# Self-test: what does this target ask of a binder?

The binder covers a mixed patch of the target. At one end, strand and helix residues E6, E53, E108 and E115, with D106 in a nearby loop, make it acidic. In the middle lie M44, V48 and the loop residues S62 to C65. At the other end, greasy L67 and L71 sit near the basic residues H41, R42 and R73. The binder is a 78-residue minibinder of three helices, and its first helix makes most of the contacts.

The target is a DUF4262 domain-containing protein from Actinomycetes. Every structure and every binding outcome here is computed, not measured, so whether any design really binds is unknown.

Target sequence: MAICFELVVNFGDDAEAAQTAARIDPKPRVLRAGAHRIPLHRPMLAKVGSYIELSILPVAVSWGCGLDGSLPRFELTAAELTELGNQLYELLAQFHGYVAAKVGWDPESLVNPTELRREWSDELNIGSIHGLVLCEELHAELDLSSDYEVFQPGYRWIPYRGEDLTGD

Starting binder, the first current lead: MNAFEYRQEIKFLFQFILELDAAPEDKTEEFFLVGAKIDQLYNMVEAEGVEEAEDLLARLRELKALNFENFRSHKRRQ

Structure prediction before any mutation:
């Protein structure tokens, strides 16, 4: 079905922080991916159960409806996707007040603490979820054995390593 | 489909509608087909008893309204 490439950010119940992040307007809002220049869609806010989710998607990179061929799509290499991902993490570093964030294909389950504990506890412990950013409070609550690095003040991660040529 | 999969369909269609609106060519038929897809998803959510179904149905109603508004905007430029 739909497969979205995106930055996804869990803002908990902090609607003000989410709205502030959604209003950030760095110039220009066009990302580089090899020779491509790819604009971002306006940020999308949604309530997901008990938390507010912000999603930021590059235009024409995601796939998913039977109508995909009716509009231009970017067919990007893993290196080009990684270039987009790195720039999306640069954008994330301007945000404050979030609980968890990740760039990738359909990363939403990874920013949901309930699903992290239920479905991803082993991966969290061994530090295999590259690019998962956790606020210090959540990182401490998860009691993880791996050495998570500082992403920005108040946040921990295992650094992003890009998108796999053969993977998801 | 589970609730996650429905949310991803909605997210994709939200952005796809905006891309249709901005397209230089007349996309009337595509807007109609997106509307039919939204109706299909709505019926599936109602039938399947999905967790968080009420929230998903509300979001699908919002998506249908968005599709209509962007269709009107697109047509005014044609």
């Amino acid at each position: 079905m739909a497969i979205c490439f995106e930055l996804v950010v869990n803002f908990g119940d902090d609607a003000e922080a989410a709205q502030t992040a959604a209003r950030i307007d760095p110039k220009p809002r066009v990302l580089r991916a090899g020779a491509h220049r790819i604009p971002l869609h306006r940020p999308m806010l949604a309530k997901v159960g008990s938390y507010i989710e912000l999603s930021i998607l590059p235009v024409a990179v995601s796939w998913g409806c039977g109508l995909d061929g009716s509009l231009p799509r970017f067919e990007l290499t893993a290196a080009e996707l990684t270039e987009l991902g790195n720039q999306l993490y640069e954008l994330l570093a301007q945000f404050h007040g979030y609980v968890a964030a990740k760039v990738g294909w359909d990363p939403e389950s990874l920013v949901n603490p309930t699903e992290l504990r239920r479905e991803w506890s082993d991966e969290l412990n061994i530090g295999s979820i590259h690019g998962l950013v956790l606020c210090e409070e959540l990182h401490a609550e998860l009691d993880l054995s791996s050495d998570y690095e500082v992403f920005q003040p108040g946040y921990r991660w295992i650094p992003y390593r890009g998108e796999d040529l053969t993977g998801d | 489909m589970n609730a996650f999969e429905y949310r991803q369909e909605i997210k994709f269609l939200f952005q796809f509608i905006l891309e249709l609106d901005a397209a230089p060519e007349d996309k009337t038929e595509e807007f109609f087909l997106v509307g039919a897809k939204i109706d299909q998803l709505y019926n599936m959510v109602e039938a399947e008893g999905v967790e968080e179904a009420e929230d998903l149905l509300a979001r699908l109603r919002e998506l249908k309204a968005l599709n209509f508004e962007n269709f009107r905007s697109h047509k005014r430029r044609q």

## F4Y

Q: F4, near the start of the binder's helix 1, packs on the target's D106 and E108. Before I put F4Y on the order sheet, tell me: does it hurt binding to the target?

A: No, it is predicted to help, and F4Y becomes the current lead. Y4 packs on the target's E108 and S109 and hydrogen-bonds to the backbone of D106. The likely reason is the added hydroxyl, which gives the ring a polar partner in a polar area.

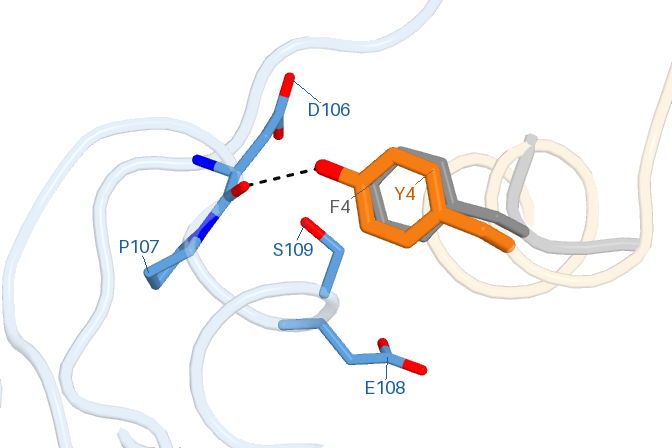
F4Y in close-up, old side chain gray and new one orange, with target residues D106, P107, E108 and S109 in blue. The close-ups each come from a single predicted structure, whose polar contacts are dashed; the text goes by what most predictions agree on, which may be fewer bonds.

## F14L

Q: F14, mid-helix 1 in the binder, packs on the target's M44. Is binding impaired by F14L?

A: Yes, severely, according to the prediction, so the lead stands. L14 still packs on M44, but the binder's R7 loses its salt bridge with the target's E108. Losing the larger aromatic side chain may matter, though the contacts don't fully explain so large a drop.

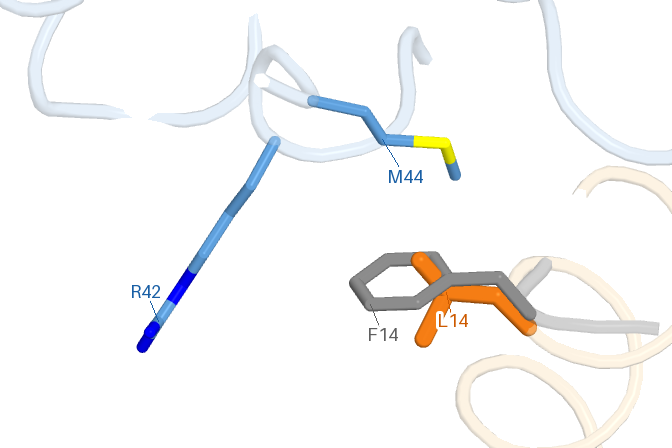
F14L in close-up, with target residues R42 and M44.

## F12N/E52Y

Q: F12 in the binder's helix 1 packs on the target's A2, S62, W63, G64 and C65. E52, in a binder loop, hydrogen-bonds to the backbone of G49. Rate F12N/E52Y as a modification to the binder's binding.

A: Very harmful, most likely; the lead is unchanged. N12 keeps packing on A2 and C65 and gains a hydrogen bond to the backbone of W63, while Y52 packs on G49. A small polar side chain probably fills this greasy spot poorly, but the variant doesn't separate the two mutations.

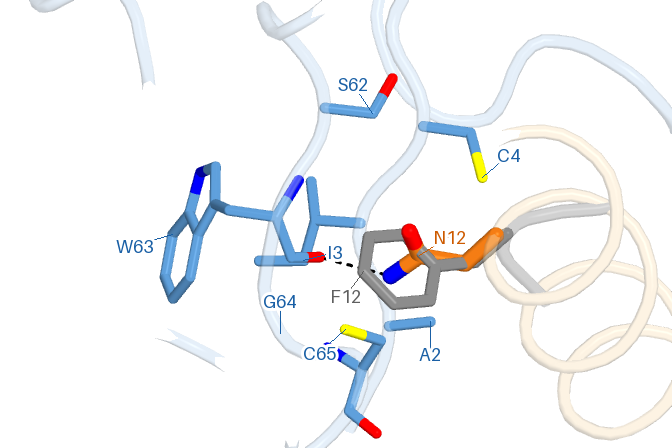
F12N in close-up, with target residues A2, I3, C4, S62, W63, G64 and C65.

## E9D/L33K/E52N

Q: In the binder, E9 (helix 1) packs on the target's M1 and A2 and hydrogen-bonds to the backbone of A2. L33 (helix 2) only grazes L67, and E52 bonds to the backbone of G49. Would the E9D/L33K/E52N variant be preferred over the current lead for engaging the target?

A: Yes, it is predicted to bind better, and all three mutations carry forward. D9 keeps the hydrogen bond to A2 and packs on M1 and C65. K33 still just grazes L67, and N52 has no lasting contact. The contacts don't show which mutation deserves the credit.

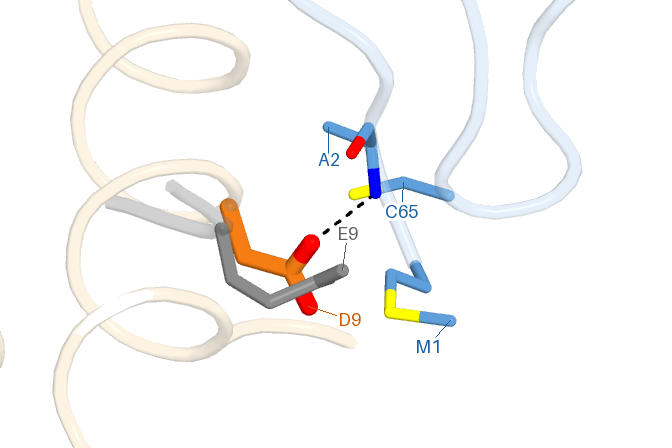
E9D in close-up, with target residues M1, A2 and C65.

## F12W/Q15M

Q: F12 now also reaches the target's L67. Q15, one turn along the binder's helix 1, hydrogen-bonds to H41 and packs on H41, M44 and L57. Were the binder to carry F12W/Q15M, how would it fare against the target relative to the current lead?

A: Likely worse, so the lead stays. W12 keeps most of the packing but loses C65; M15 packs on H41 and L57 without the hydrogen bond. The binder's D9 also loses its packing on M1 and C65. Methionine's lack of a hydrogen-bonding group like glutamine's may contribute, but the two mutations came together.

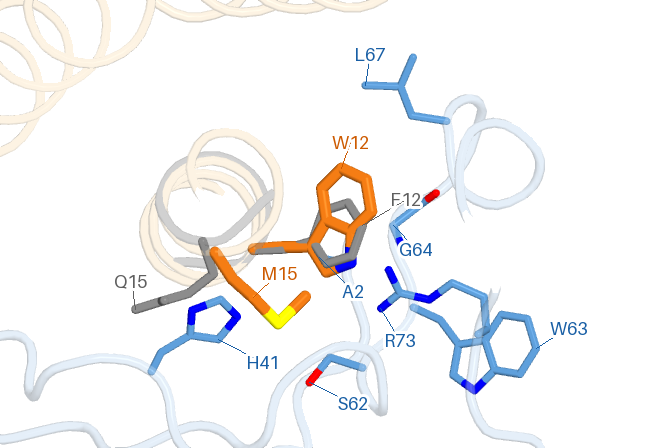
F12W and Q15M in close-up, with target residues A2, H41, S62, W63, G64, L67 and R73.

## E5D/Q15R/K33Q

Q: On the binder, E5 (helix 1) packs on the target's M1, Q15 bonds to H41, and K33 (helix 2) grazes L67. Tag the E5D/Q15R/K33Q variant with one of: better, worse, tie.

A: Worse, and by a wide margin, in the prediction; the lead holds. D5 loses its steady contact. R15 forms a salt bridge with the target's D68 but sits close to R73, and Q33 packs on L67. Repulsion between R15 and R73 may be part of the cost, though no single mutation can be blamed.

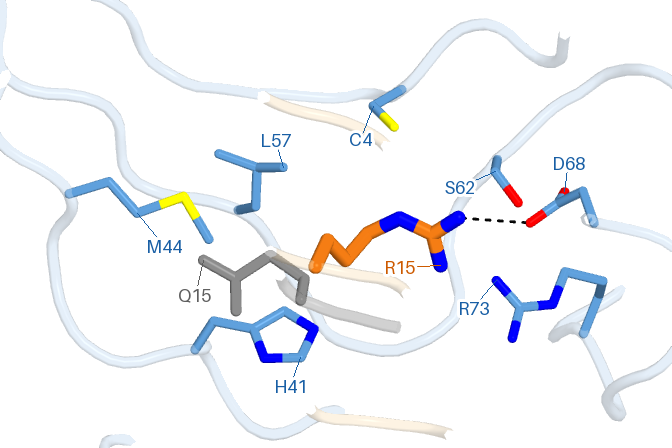
Q15R in close-up, with target residues C4, H41, M44, L57, S62, D68 and R73.

## R7D/F14Y/E30R

Q: The binder's R7 (helix 1) packs on the target's V48 and forms a salt bridge with E108. F14 packs on M44, and E30 (helix 2) on S70. Before I put R7D/F14Y/E30R on the order sheet, tell me: does it hurt binding to the target?

A: Yes, predicted binding suffers badly, and the lead remains. The model can't place this variant reliably, so it offers no new contacts to read. R7D does swap a positive charge for a negative one beside target acids, a plausible cause, but the three mutations are not separated.

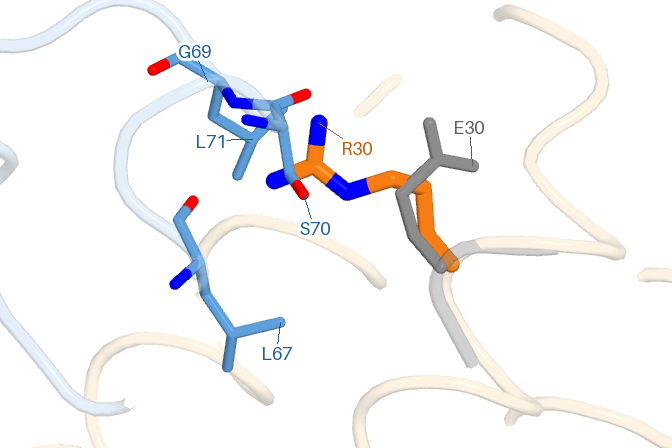
E30R in close-up, laid onto the earlier design's pose, with target residues L67, G69, S70 and L71.

## E5K/Q8H

Q: E5 packs on the target's M1, while Q8, further along the binder's helix 1, brushes A2, C4, E6, D106 and E108. Is binding impaired by E5K/Q8H?

A: Yes, impaired, by the prediction; the lead stays. K5 still packs on M1. H8 packs on A2 and D106 and hydrogen-bonds to E108. These contacts look sound, so they don't explain the loss.

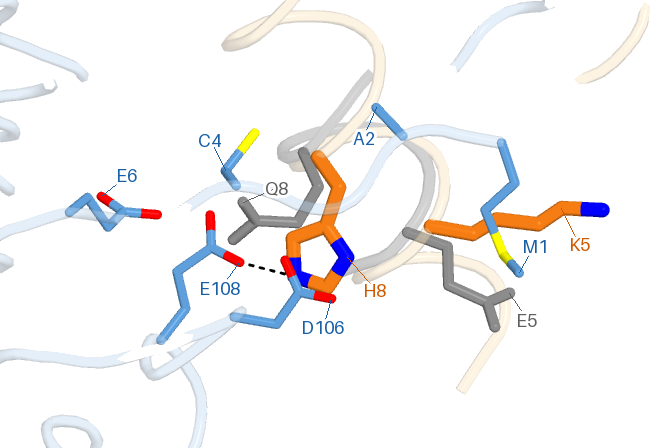
Q8H and E5K in close-up, with target residues M1, A2, C4, E6, D106 and E108.

## D9E/A23R/K27I

Q: D9 packs on the target's M1 and C65 and bonds to the backbone of A2. In a binder loop, A23 grazes L71 and K27 hydrogen-bonds to the backbone of S70. Rate D9E/A23R/K27I as a modification to the binder's binding.

A: Harmful, most likely, and the lead is kept. E9 keeps the bond to A2 but trades C65 for A2 in its packing. R23 packs on L71; I27 has no steady contact. Isoleucine can't replace lysine's hydrogen bond, one possible reason among three mutations.

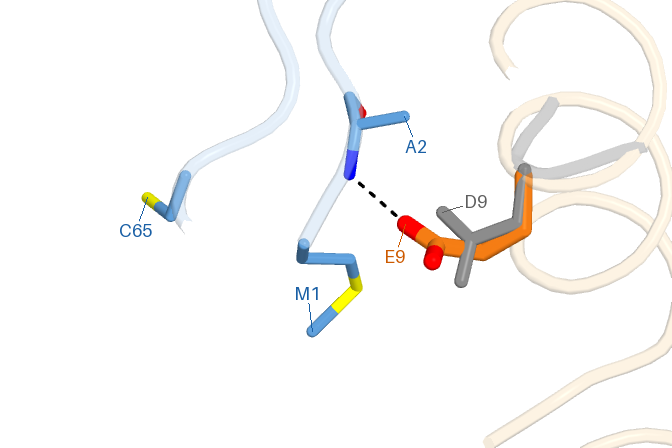
D9E in close-up, with target residues M1, A2 and C65.

## D9E/L20M/A53S

Q: D9 has the same contacts as before. L20, late in the binder's helix 1, packs on the target's L71, and A53 (helix 3) touches nothing steadily. Would the D9E/L20M/A53S variant be preferred over the current lead for engaging the target?

A: No, the lead is predicted to bind better. E9 again packs on M1 and A2 and not C65, M20 merely grazes L71, and S53 remains without contact. Weaker packing at both ends of the helix may explain it, without showing which mutation matters.

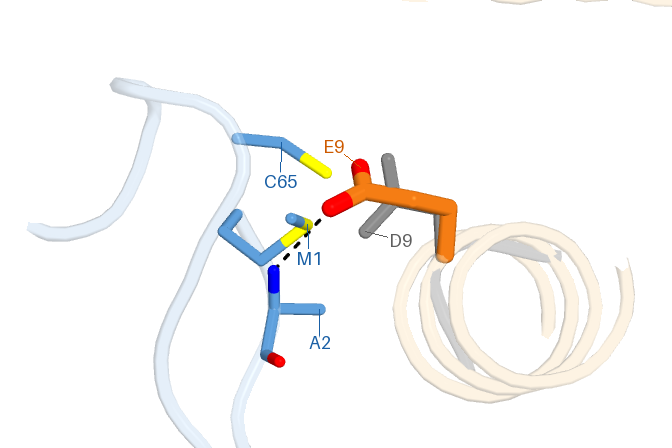
D9E in close-up beside target residues M1, A2 and C65, from the variant that also carries L20M and A53S.

## Y4F/K33Q/A65E

Q: In the current lead, Y4 packs on the target's E108, K33 grazes L67, and A65 (helix 3) has no steady contact. Were the binder to carry Y4F/K33Q/A65E, how would it fare against the target relative to the current lead?

A: Likely about on par, so the lead is not replaced. F4 packs on D106 and E108, Q33 grazes L67 and S70, and E65 stays without contact. The aromatic ring at position 4 is preserved, which may help explain the small effect, but offsetting effects are possible.

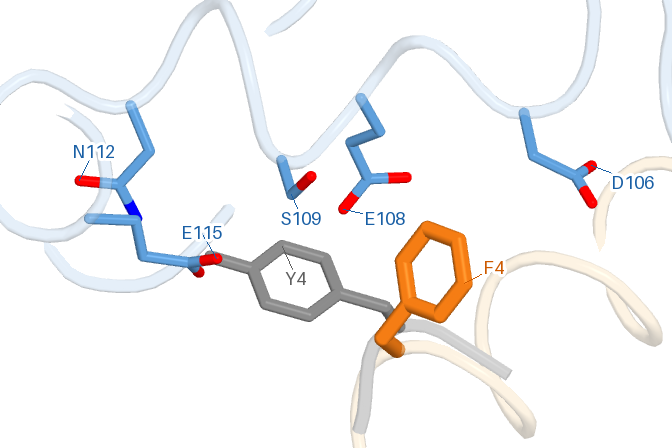
Y4F in close-up, with target residues D106, E108, S109, N112 and E115.

## L18E/R59Q

Q: The binder's L18 (helix 1) grazes the target's R42, and R59 (helix 3) grazes A46. Tag the L18E/R59Q variant with one of: better, worse, tie.

A: Better, by prediction, and both mutations join the current lead. E18 hydrogen-bonds to H41 and to the backbone of R42, and forms a salt bridge with R42. Q59 hydrogen-bonds to the backbone of K47. An acid facing a basic residue is a sensible explanation, though Q59 may share the credit.

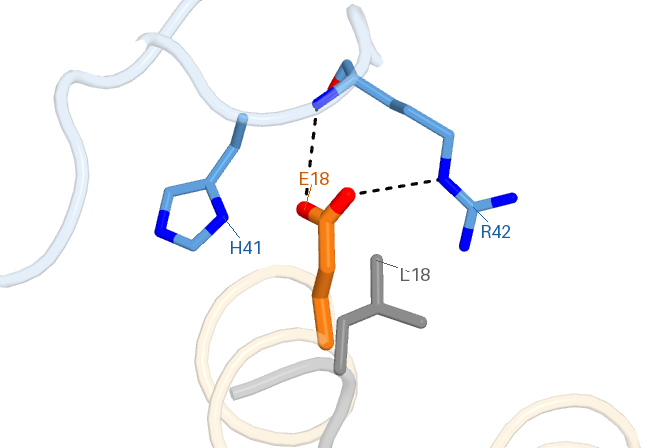
L18E in close-up, with target residues H41 and R42.

## D55Y

Q: D55, in the binder's helix 3, forms a salt bridge with the target's K47 and hydrogen-bonds to the backbone of G49. Before I put D55Y on the order sheet, tell me: does it hurt binding to the target?

A: Yes, predicted binding suffers, and the lead stands. Y55 packs on V48 and G49, but both polar links are gone. Tyrosine lacks the negative charge that pairs with K47, which probably matters here.

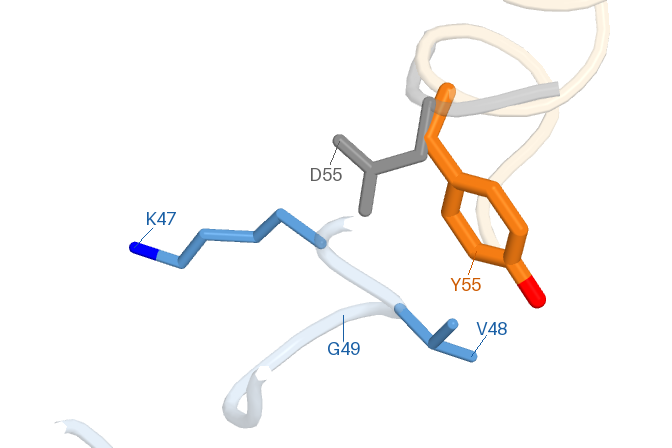
D55Y in close-up, with target residues K47, V48 and G49.

## M1T

Q: The binder's own M1, in its leading loop, has no steady contact with the target. Is binding impaired by M1T?

A: No, it is predicted to be preserved, with no gain to displace the lead. T1 makes no steady contact either, which fits the lack of effect.

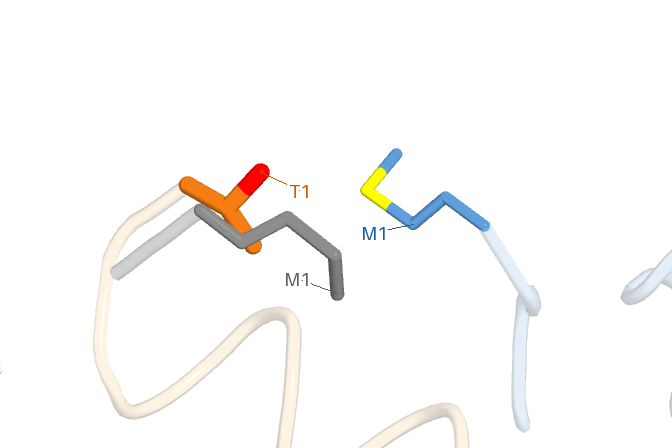
M1T in close-up, with the target's own M1.

## Y4E

Q: Y4 now packs on the target's E108, S109 and E115 and hydrogen-bonds to N112. Rate Y4E as a modification to the binder's binding.

A: Strongly harmful, most likely; the lead stays. No reliable placement is predicted, so there are no new contacts to interpret. A negative charge near E108 and E115 would be expected to repel, and the ring is lost too.

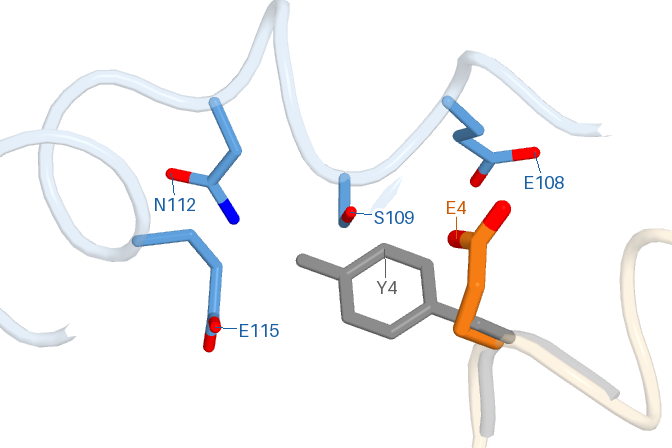
Y4E in close-up, laid onto the earlier design's pose, with target residues E108, S109, N112 and E115.

## R7W/D55W

Q: R7 now forms salt bridges with the target's E53 and E108, while D55 pairs with K47 and bonds to the backbone of G49. Would the R7W/D55W variant be preferred over the current lead for engaging the target?

A: No, the lead is predicted to bind better. W7 packs on M44, A46, V48 and E108 and hydrogen-bonds to E53; W55 packs on K47 and V48 and bonds to the backbone of K47. The extra packing apparently doesn't repay the lost charge pairs, though the mutations' shares are unknown.

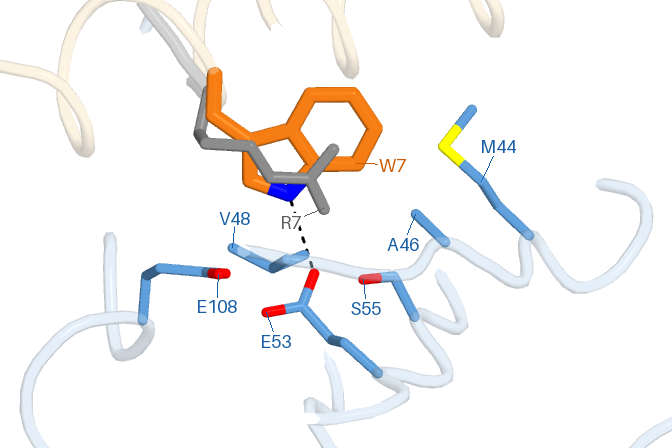
R7W in close-up, with target residues M44, A46, V48, E53, S55 and E108.

## Y4F/K27M

Q: Y4 packs on the target's E108, S109 and E115 and bonds to N112; K27 hydrogen-bonds to the backbone of S70. Were the binder to carry Y4F/K27M, how would it fare against the target relative to the current lead?

A: Likely worse, so the lead is unchanged. F4 keeps the packing without the hydrogen bond, and M27 packs on L71 instead of bonding to S70. Two lost polar links are a reasonable explanation, but their shares can't be separated.

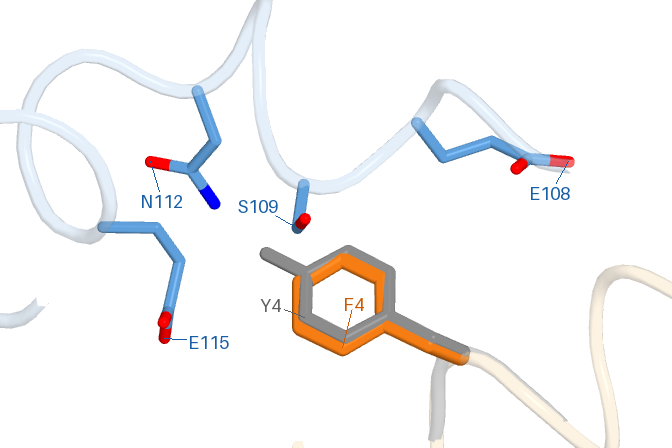
Y4F in close-up, with target residues E108, S109, N112 and E115, from the variant that also carries K27M.

## The final design

The last lead, carrying F4Y, E9D/L33K/E52N and L18E/R59Q, is the overall best, predicted to bind far better than the starting binder.

Final binder: MNAYEYRQDIKFLFQFIEELDAAPEDKTEEFFKVGAKIDQLYNMVEAEGVENAEDLLAQLRELKALNFENFRSHKRRQ

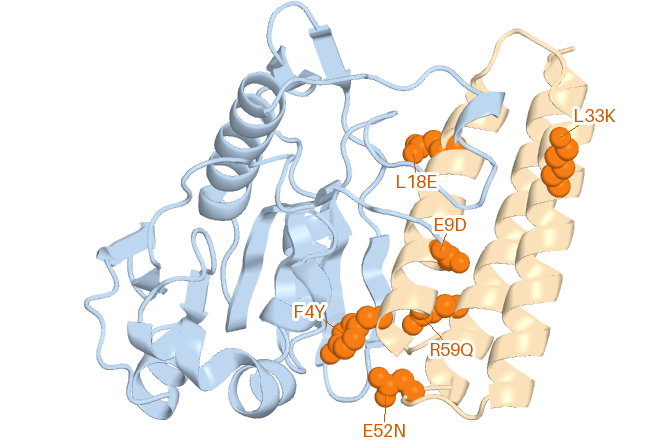
The whole final complex, target pale blue and binder pale orange, with side chains that differ from the start as orange spheres.

## What this target wants from a binder

The predictions favor a first helix that changes character along its length. Facing the target's acids, K11 and R7 supply positive charge; K11 was never varied, and both R7 replacements came with other mutations. Position 4 favors an aromatic ring, with tyrosine better than phenylalanine in the one direct comparison. Avoid an acid there.

In the middle, F12 and F14 favor staying phenylalanine. F14L alone is costly, while the evidence at position 12 comes from paired mutations. D9 looks preferable to glutamate, though never in isolation.

Toward H41, R42 and R73, acids suit the binder: E18 and the untested E19 both form salt bridges. Q15 seems best left alone, with less certainty. Leucine at position 20 and lysine at 27 are also tentative choices, for packing on L71 and bonding to S70.

On helix 3, keep D55 for K47; a tyrosine there is predicted to cost binding. Positions without steady contact, such as the binder's M1, offer little to gain. Above all, match charge first, and don't assume that a larger side chain or a new contact means stronger predicted binding.